A nanobody against a bacterial PadR family transcriptional regulator

The target is a bacterial PadR family transcriptional regulator: MKSKLERRMFLGFIYIHILHHALEAPIYGSWMIEELREHGYDMSAGTLYPILHRMEDEGLLETEKVIVNAHQRIHYQCTPFGAQMLQKSKRKLSELLNEI

The starting nanobody, numbered sequentially along its chain, is: EVQLVESGGGVVQPGGSLRLSCAASGFTISRNAMYWYRQAAGIERELIASILRSGDAGYVDSVKGRFTISRDNSENTMYLQMNSLRAEDTGLYYCAKRNEDAIKDRKSPKDALYWGQGTLVTVSS

Co-folded model of the target and the binder:
Amino acid sequence: MKSKLERRMFLGFIYIHILHHALEAPIYGSWMIEELREHGYDMSAGTLYPILHRMEDEGLLETEKVIVNAHQRIHYQCTPFGAQMLQKSKRKLSELLNEI
Amino acid sequence: EVQLVESGGGVVQPGGSLRLSCAASGFTISRNAMYWYRQAAGIERELIASILRSGDAGYVDSVKGRFTISRDNSENTMYLQMNSLRAEDTGLYYCAKRNEDAIKDRKSPKDALYWGQGTLVTVSS
Repeated sequence: MKSKLERRMFLGFIYIHILHHALEAPIYGSWMIEELREHGYDMSAGTLYPILHRMEDEGLLETEKVIVNAHQRIHYQCTPFGAQMLQKSKRKLSELLNEI
Repeated sequence: EVQLVESGGGVVQPGGSLRLSCAASGFTISRNAMYWYRQAAGIERELIASILRSGDAGYVDSVKGRFTISRDNSENTMYLQMNSLRAEDTGLYYCAKRNEDAIKDRKSPKDALYWGQGTLVTVSS
């Protein structure tokens, strides 16, 4: 994202994308970058990894180191609090869409 | 073959306690993140508690302080201690384990979790 305004406007949607996917199955950084790109979010590692770390600090995600094809990888998964916040966010989005 | 068998459900009065068990076979419980879900009538299953490989536990607000997730690695069994039960805790309780193969093809329709059959908890009001 090159625009400061666009980052501010879309950060909440990016959080929701991350929580949704991490609730379905563990995710990792490069996977999430490609997933966001497919949805039209031009995302670099330098932008996404700070977001993931912040979400972990906030208690929305937890991390585990796993071995995949003989390499260590950090997997992110949604916490119960993260799932609760996802449901709350979906209700807020539904309300907003009904207003606009 | 991964199998999960829940037990310990029953009928209890408000304020009472129950301990649910999840006996696991086909994998080592301490090497996996494990989950408890519940399903009330007419509602989708909701994630209520997790325990990571490290032993770190997480909870939704509605059960935090009342429910405790734990495991006994020697018996390959996970538990959910439920205290101060309320009518709204009534539902079918499932344990779950992540399907490791679900990551390989994120766009394929594979179940992300292995589920047990569930155990019914009824809190009579």

All structures and binding outcomes here are computed predictions, not measurements.

Round 1 tries Y35->H + S50->Y + G58->F in the binder. Y35 in CDR1 hydrogen-bonds to target Q77, while in CDR2, S50 rests on target P80 and G58 grazes it. For this variant, predicted affinity declines, and the starting design remains the incumbent. No reliable bound structure emerges; the new rings may crowd the proline.

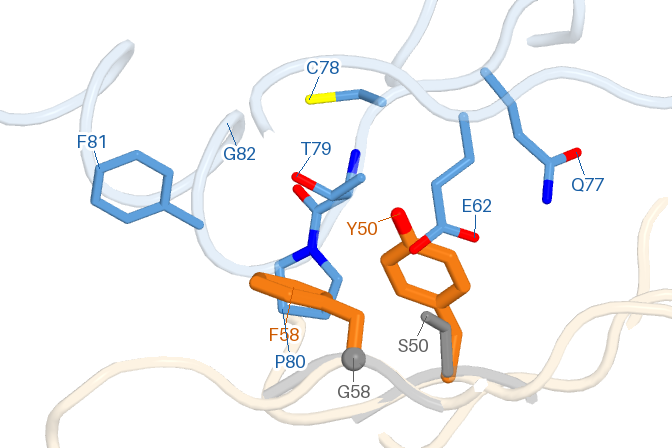
S50->Y + G58->F overlaid on the earlier pose near target P80, with old side chains gray, new ones orange and target residues blue. Throughout, dashed lines are the polar contacts of just the one model drawn; some don't hold up in repeat predictions, and the text doesn't count them.

Round 2 makes G58->R + R98->Y + R106->G. G58 borders target P80. In CDR3, R98 contacts target P26 and hydrogen-bonds to Q77, while R106 lies against target W31 and forms a salt bridge with E38. With these swaps, affinity will probably decrease. The new contacts are uncertain, but glycine cannot supply that salt bridge.

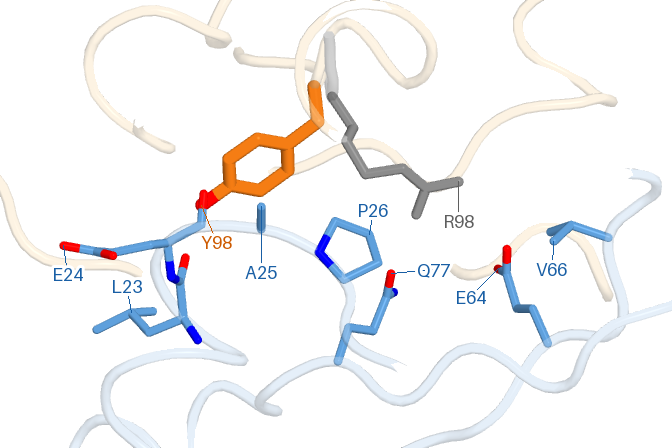
R98->Y overlaid on the earlier pose near target P26 and Q77.

Round 3 tests L52->K + R53->D + G58->L in CDR2. L52 leans on target E62, R53 meets target E64 and bonds to the K65 backbone, and G58 skims target P80. Predicted engagement of the target wanes. No dependable pose results, though aspartate could be repelled by target E64.

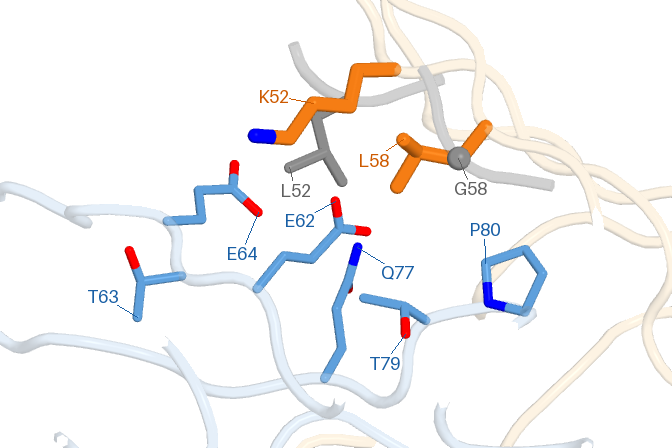
G58->L + L52->K near target E62, E64 and P80.

Round 4 pairs A33->K + S50->V. A33 in CDR1 brushes target Q77, and S50 sits against target P80. The predicted verdict is a loss. The binder's placement is unresolved, so crowding by the larger side chains is only a possibility.

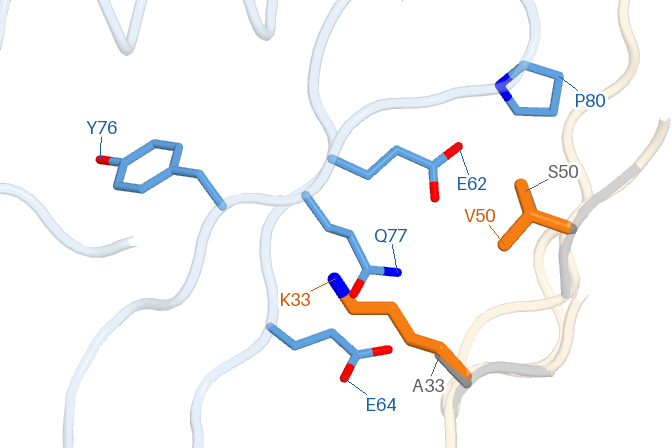
A33->K + S50->V overlaid on the earlier pose near target Q77 and P80.

Round 5 brings S50->F + I103->Y + R106->K. S50 touches target P80, I103 in CDR3 touches target P26, and R106 engages target W31 and E38. Under these swaps, computed affinity goes down. No trustworthy pose appears. The charge is preserved, which suggests a problem of shape.

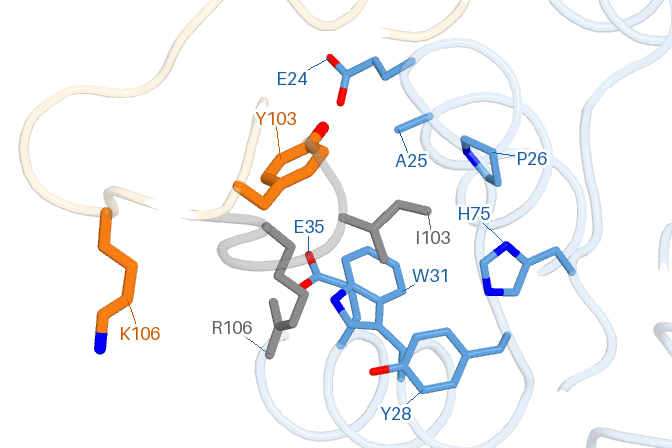
I103->Y + R106->K overlaid on the earlier pose near target P26 and W31.

Round 6 tries Y59->D + R98->L + R106->Q. Y59 in CDR2 grazes target P80 and F81, while the arginines bond to target Q77 and E38. Relative to the incumbent, the modelled association weakens. The geometry is uncertain, but leucine cannot replace a side-chain hydrogen bond, nor glutamine a salt bridge.

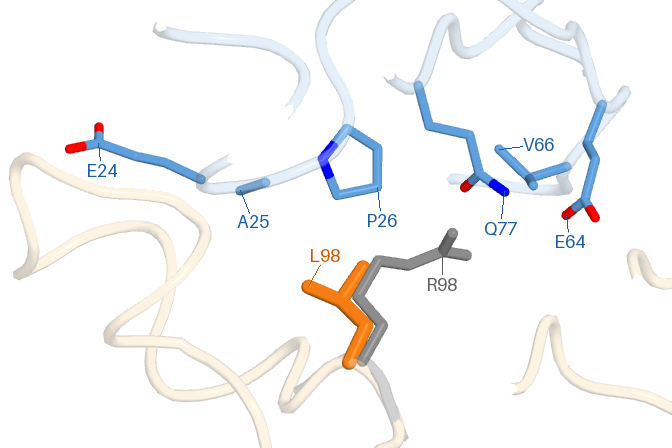
R98->L overlaid on the earlier pose near target P26 and Q77.

Round 7 makes A33->L + L52->Y + R106->W, at positions facing target Q77, E62 and the W31/E38 pair, respectively. For this variant, expected affinity declines. It finds no convincing fit, perhaps because every swap adds bulk and the charge partnering target E38 disappears.

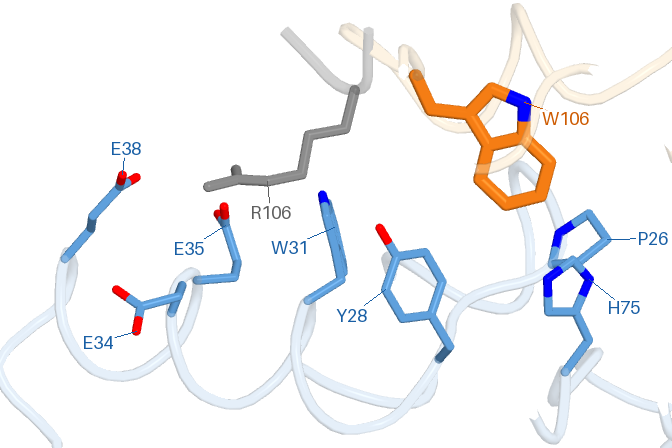
R106->W near target W31 and E38.

Round 8 tests G58->L + R98->V + R106->Y. The glycine borders target P80, and the arginines cover target P26, Q77, W31 and E38. After these swaps, affinity will probably decrease. Contacts cannot be assigned, though removing positive charge may suit this glutamate-rich surface poorly.

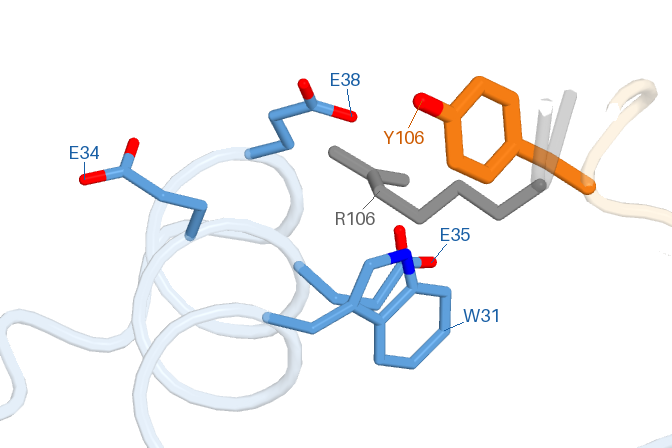
R106->Y overlaid on the earlier pose near target W31, E34, E35 and E38.

Round 9 introduces A33->Y + G58->Y, replacing small residues that only just reach target Q77 and P80. Modelled engagement wanes. The binder has no clear placement, and one or both rings may lack room.

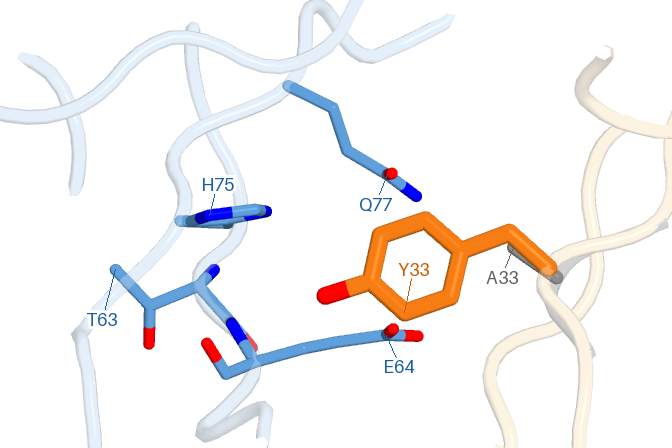
A33->Y overlaid on the earlier pose near target E64 and Q77.

Round 10 combines Y35->S + R98->V + K107->R. Y35 and R98 hydrogen-bond to target Q77, and K107 in CDR3 pairs with target E38. The computed verdict is a loss. The pose is unreliable, but serine and valine are plausibly too short to reach that glutamine.

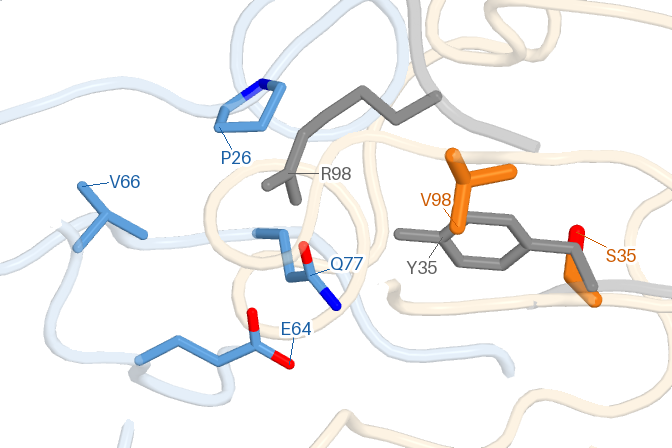
R98->V + Y35->S overlaid on the earlier pose near target P26 and Q77.

Round 11 tries R53->T + R98->Y. R53 contacts target E64 and the K65 backbone, and R98 contacts target P26 and Q77. Under these swaps, predicted affinity goes up sharply, and the variant becomes the incumbent.

Binder T53 nestles against target E64 and hydrogen-bonds to it through both backbone and side chain. Binder Y98 lies across target A25 and P26 and bonds to the backbone of target L23. Threonine's short polar group seems well placed to hold a carboxylate, while tyrosine offers a flat face to small nonpolar residues. Neither swap can be credited alone. Y98 also appears in round 2, so its companions evidently matter.

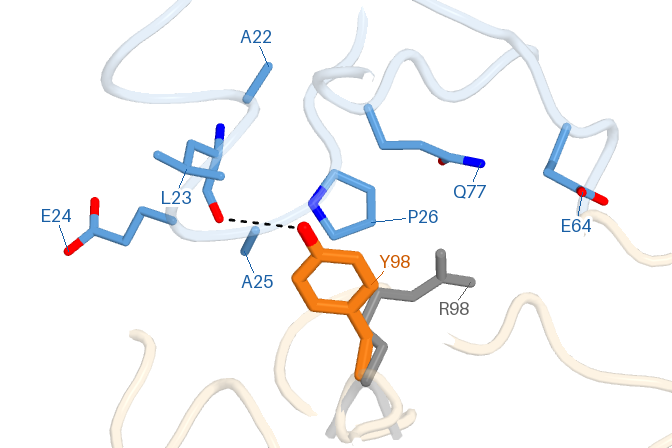
R98->Y near target L23, A25 and P26.

Round 12 makes S50->N + L52->I + I103->Y. S50 meets target P80, L52 meets target E62, and I103 now touches target P26 and H75. Relative to the incumbent, the predicted association weakens greatly. No credible pose remains; altered branching or added bulk may spoil a close fit.

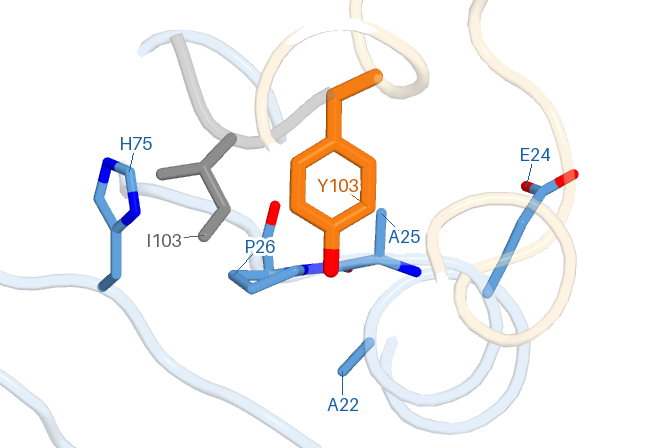
I103->Y overlaid on the earlier pose near target P26 and H75.

Round 13 tests R106->Y + A112->N in CDR3. In this incumbent, R106 bonds to the target backbone at H21, A25 and P26, pairs with target E24, and rests on target A25 and W31. A112 brushes target E24 and A25. For this variant, computed affinity declines steeply. Y106 keeps only the packing against target W31, N112 remains peripheral, and binder I103 loses target P26. The loss of arginine's polar network is the likeliest cause.

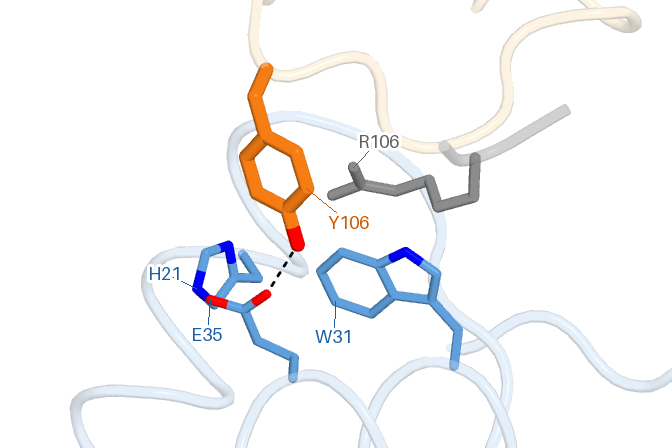
R106->Y near target H21, W31 and E35, with the old binder overlaid on the new pose.

Round 14 brings I103->V + K104->R + L113->K, all in CDR3. I103 lies against target P26 and H75, K104 grazes target R73, and L113 has no lasting contact. With these swaps, affinity will probably increase, and all are carried forward. V103 and R104 keep their predecessors' contacts. K113 now hydrogen-bonds to the target backbone at L23 and E24, and binder Y98 gains a bond to the backbone of target A22. Lysine's reach and ability to donate to carbonyls may explain the gain, although it is not tested alone.

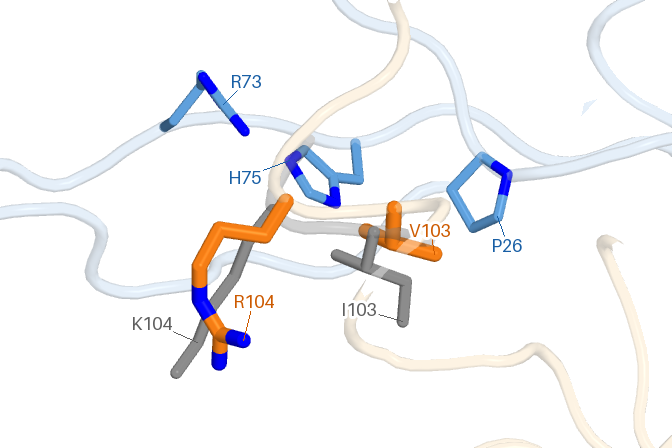
I103->V + K104->R near target P26, R73 and H75.

Round 15 tries I29->V + D101->S + P109->G, the first in CDR1 and the others in CDR3. None consistently touches the target. Predicted engagement wanes. The replacements also stay clear, so contacts do not explain the result; glycine might loosen the loop.

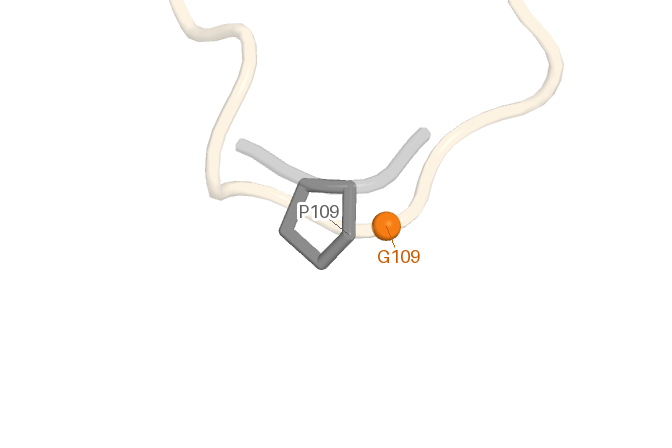
P109->G, with no target residue near enough to draw.

Round 16 pairs R31->T + A57->T, in CDR1 and CDR2, where neither residue has a stable target contact. The predicted verdict is roughly neutral, and the incumbent stays. Neither threonine gains a partner, as might be expected outside the interface.

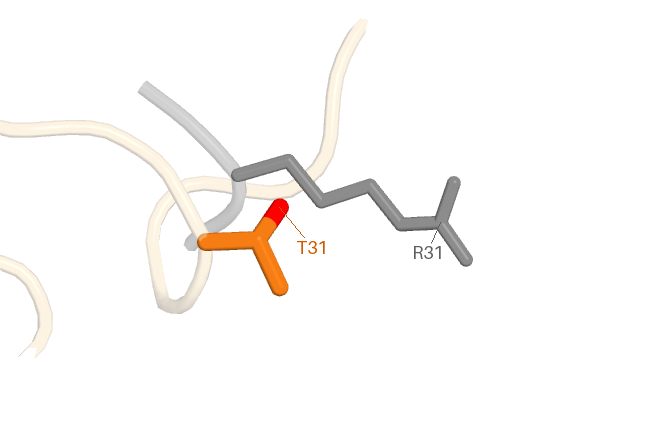
R31->T, with no target residue within drawing range.

Round 17 makes G58->S + D101->S + D111->N. G58 skims target P80, while the CDR3 aspartates have no persistent contact. Under these swaps, expected affinity goes up, giving a new incumbent.

S58 settles against target P80 and hydrogen-bonds to target E62. Binder S50 also gains a bond to that glutamate, although binder D61 loses one to target Q84. A small hydroxyl group seems to suit a site where larger replacements appear only in losing variants. S101 and N111 stay out of contact, but shedding negative charge near an acidic target may also help.

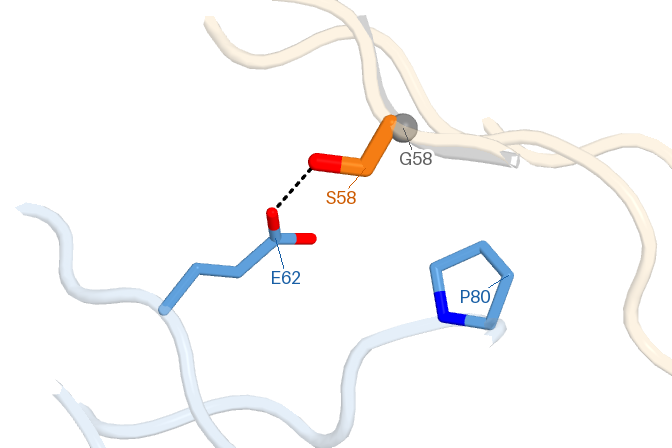
G58->S near target E62 and P80.

Round 18 tests A33->H + S50->F + S108->R. A33 brushes target E64 and Q77, S50 bonds to target E62 and rests on P80, and S108 in CDR3 has no regular partner. Relative to the incumbent, the modelled association weakens greatly. H33 bonds to target Q77, F50 meets target L23, P80 and A83, and R108 reaches target W31. However, the binder shifts, and its L52 and T53 lose contacts with target E64. The new contacts apparently come at the expense of more valuable ones.

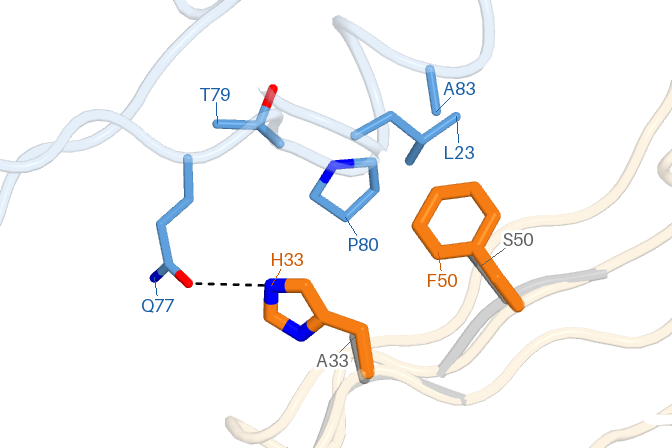
S50->F + A33->H near target L23, Q77, P80 and A83, with the old binder overlaid on the new pose.

Round 19 combines S50->A + R106->K + S108->R. S50 engages target E62 and P80, and S108 is free. R106 lies on target W31, bonds to it through its own backbone, and pairs with target E38. For this variant, predicted affinity declines steeply. A50 keeps target P80 but loses the bond to E62, K106 retains only the backbone bond, and binder S58 slips off target P80. A new salt bridge from R108 to target E24 seems unable to offset these losses.

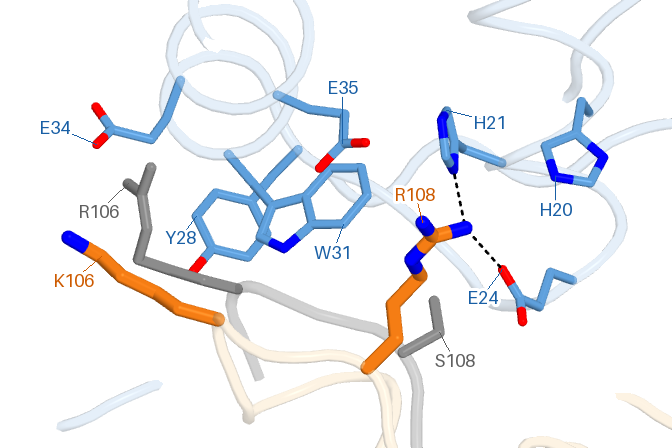
R106->K + S108->R near target E24 and W31.

The best design overall comes from round 17 and is predicted to bind far better than the start. It carries R53->T + G58->S + R98->Y + D101->S + I103->V + K104->R + D111->N + L113->K.

Its sequence is: EVQLVESGGGVVQPGGSLRLSCAASGFTISRNAMYWYRQAAGIERELIASILTSGDASYVDSVKGRFTISRDNSENTMYLQMNSLRAEDTGLYYCAKYNESAVRDRKSPKNAKYWGQGTLVTVSS

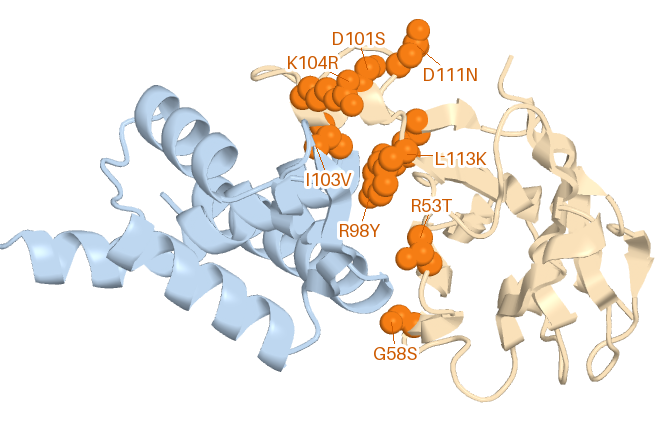
The final complex, with the target pale blue, the binder pale orange and side chains that differ from the start as orange spheres.

Against target E62, E64 and P80, the predictions favor small hydroxyl side chains in CDR2: serine at binder positions 50 and 58 and threonine at 53. Binder L52 adds packing on the glutamates, and framework L47 and V60 on the proline. Along target A22 to P26, they favor an aromatic hydrogen-bond donor at binder position 98, a compact aliphatic residue at 103, and a lysine at 113 that reaches the backbone. Binder position 106 appears best as arginine, which combines packing on target W31 with a salt bridge.

The predictions disfavor variants that add bulk at binder positions 33, 50, 58 or 103, replace binder L52 or R106, or gain contacts while loosening the hold on target E64. Because the swaps always come in groups, each single-position preference remains an inference.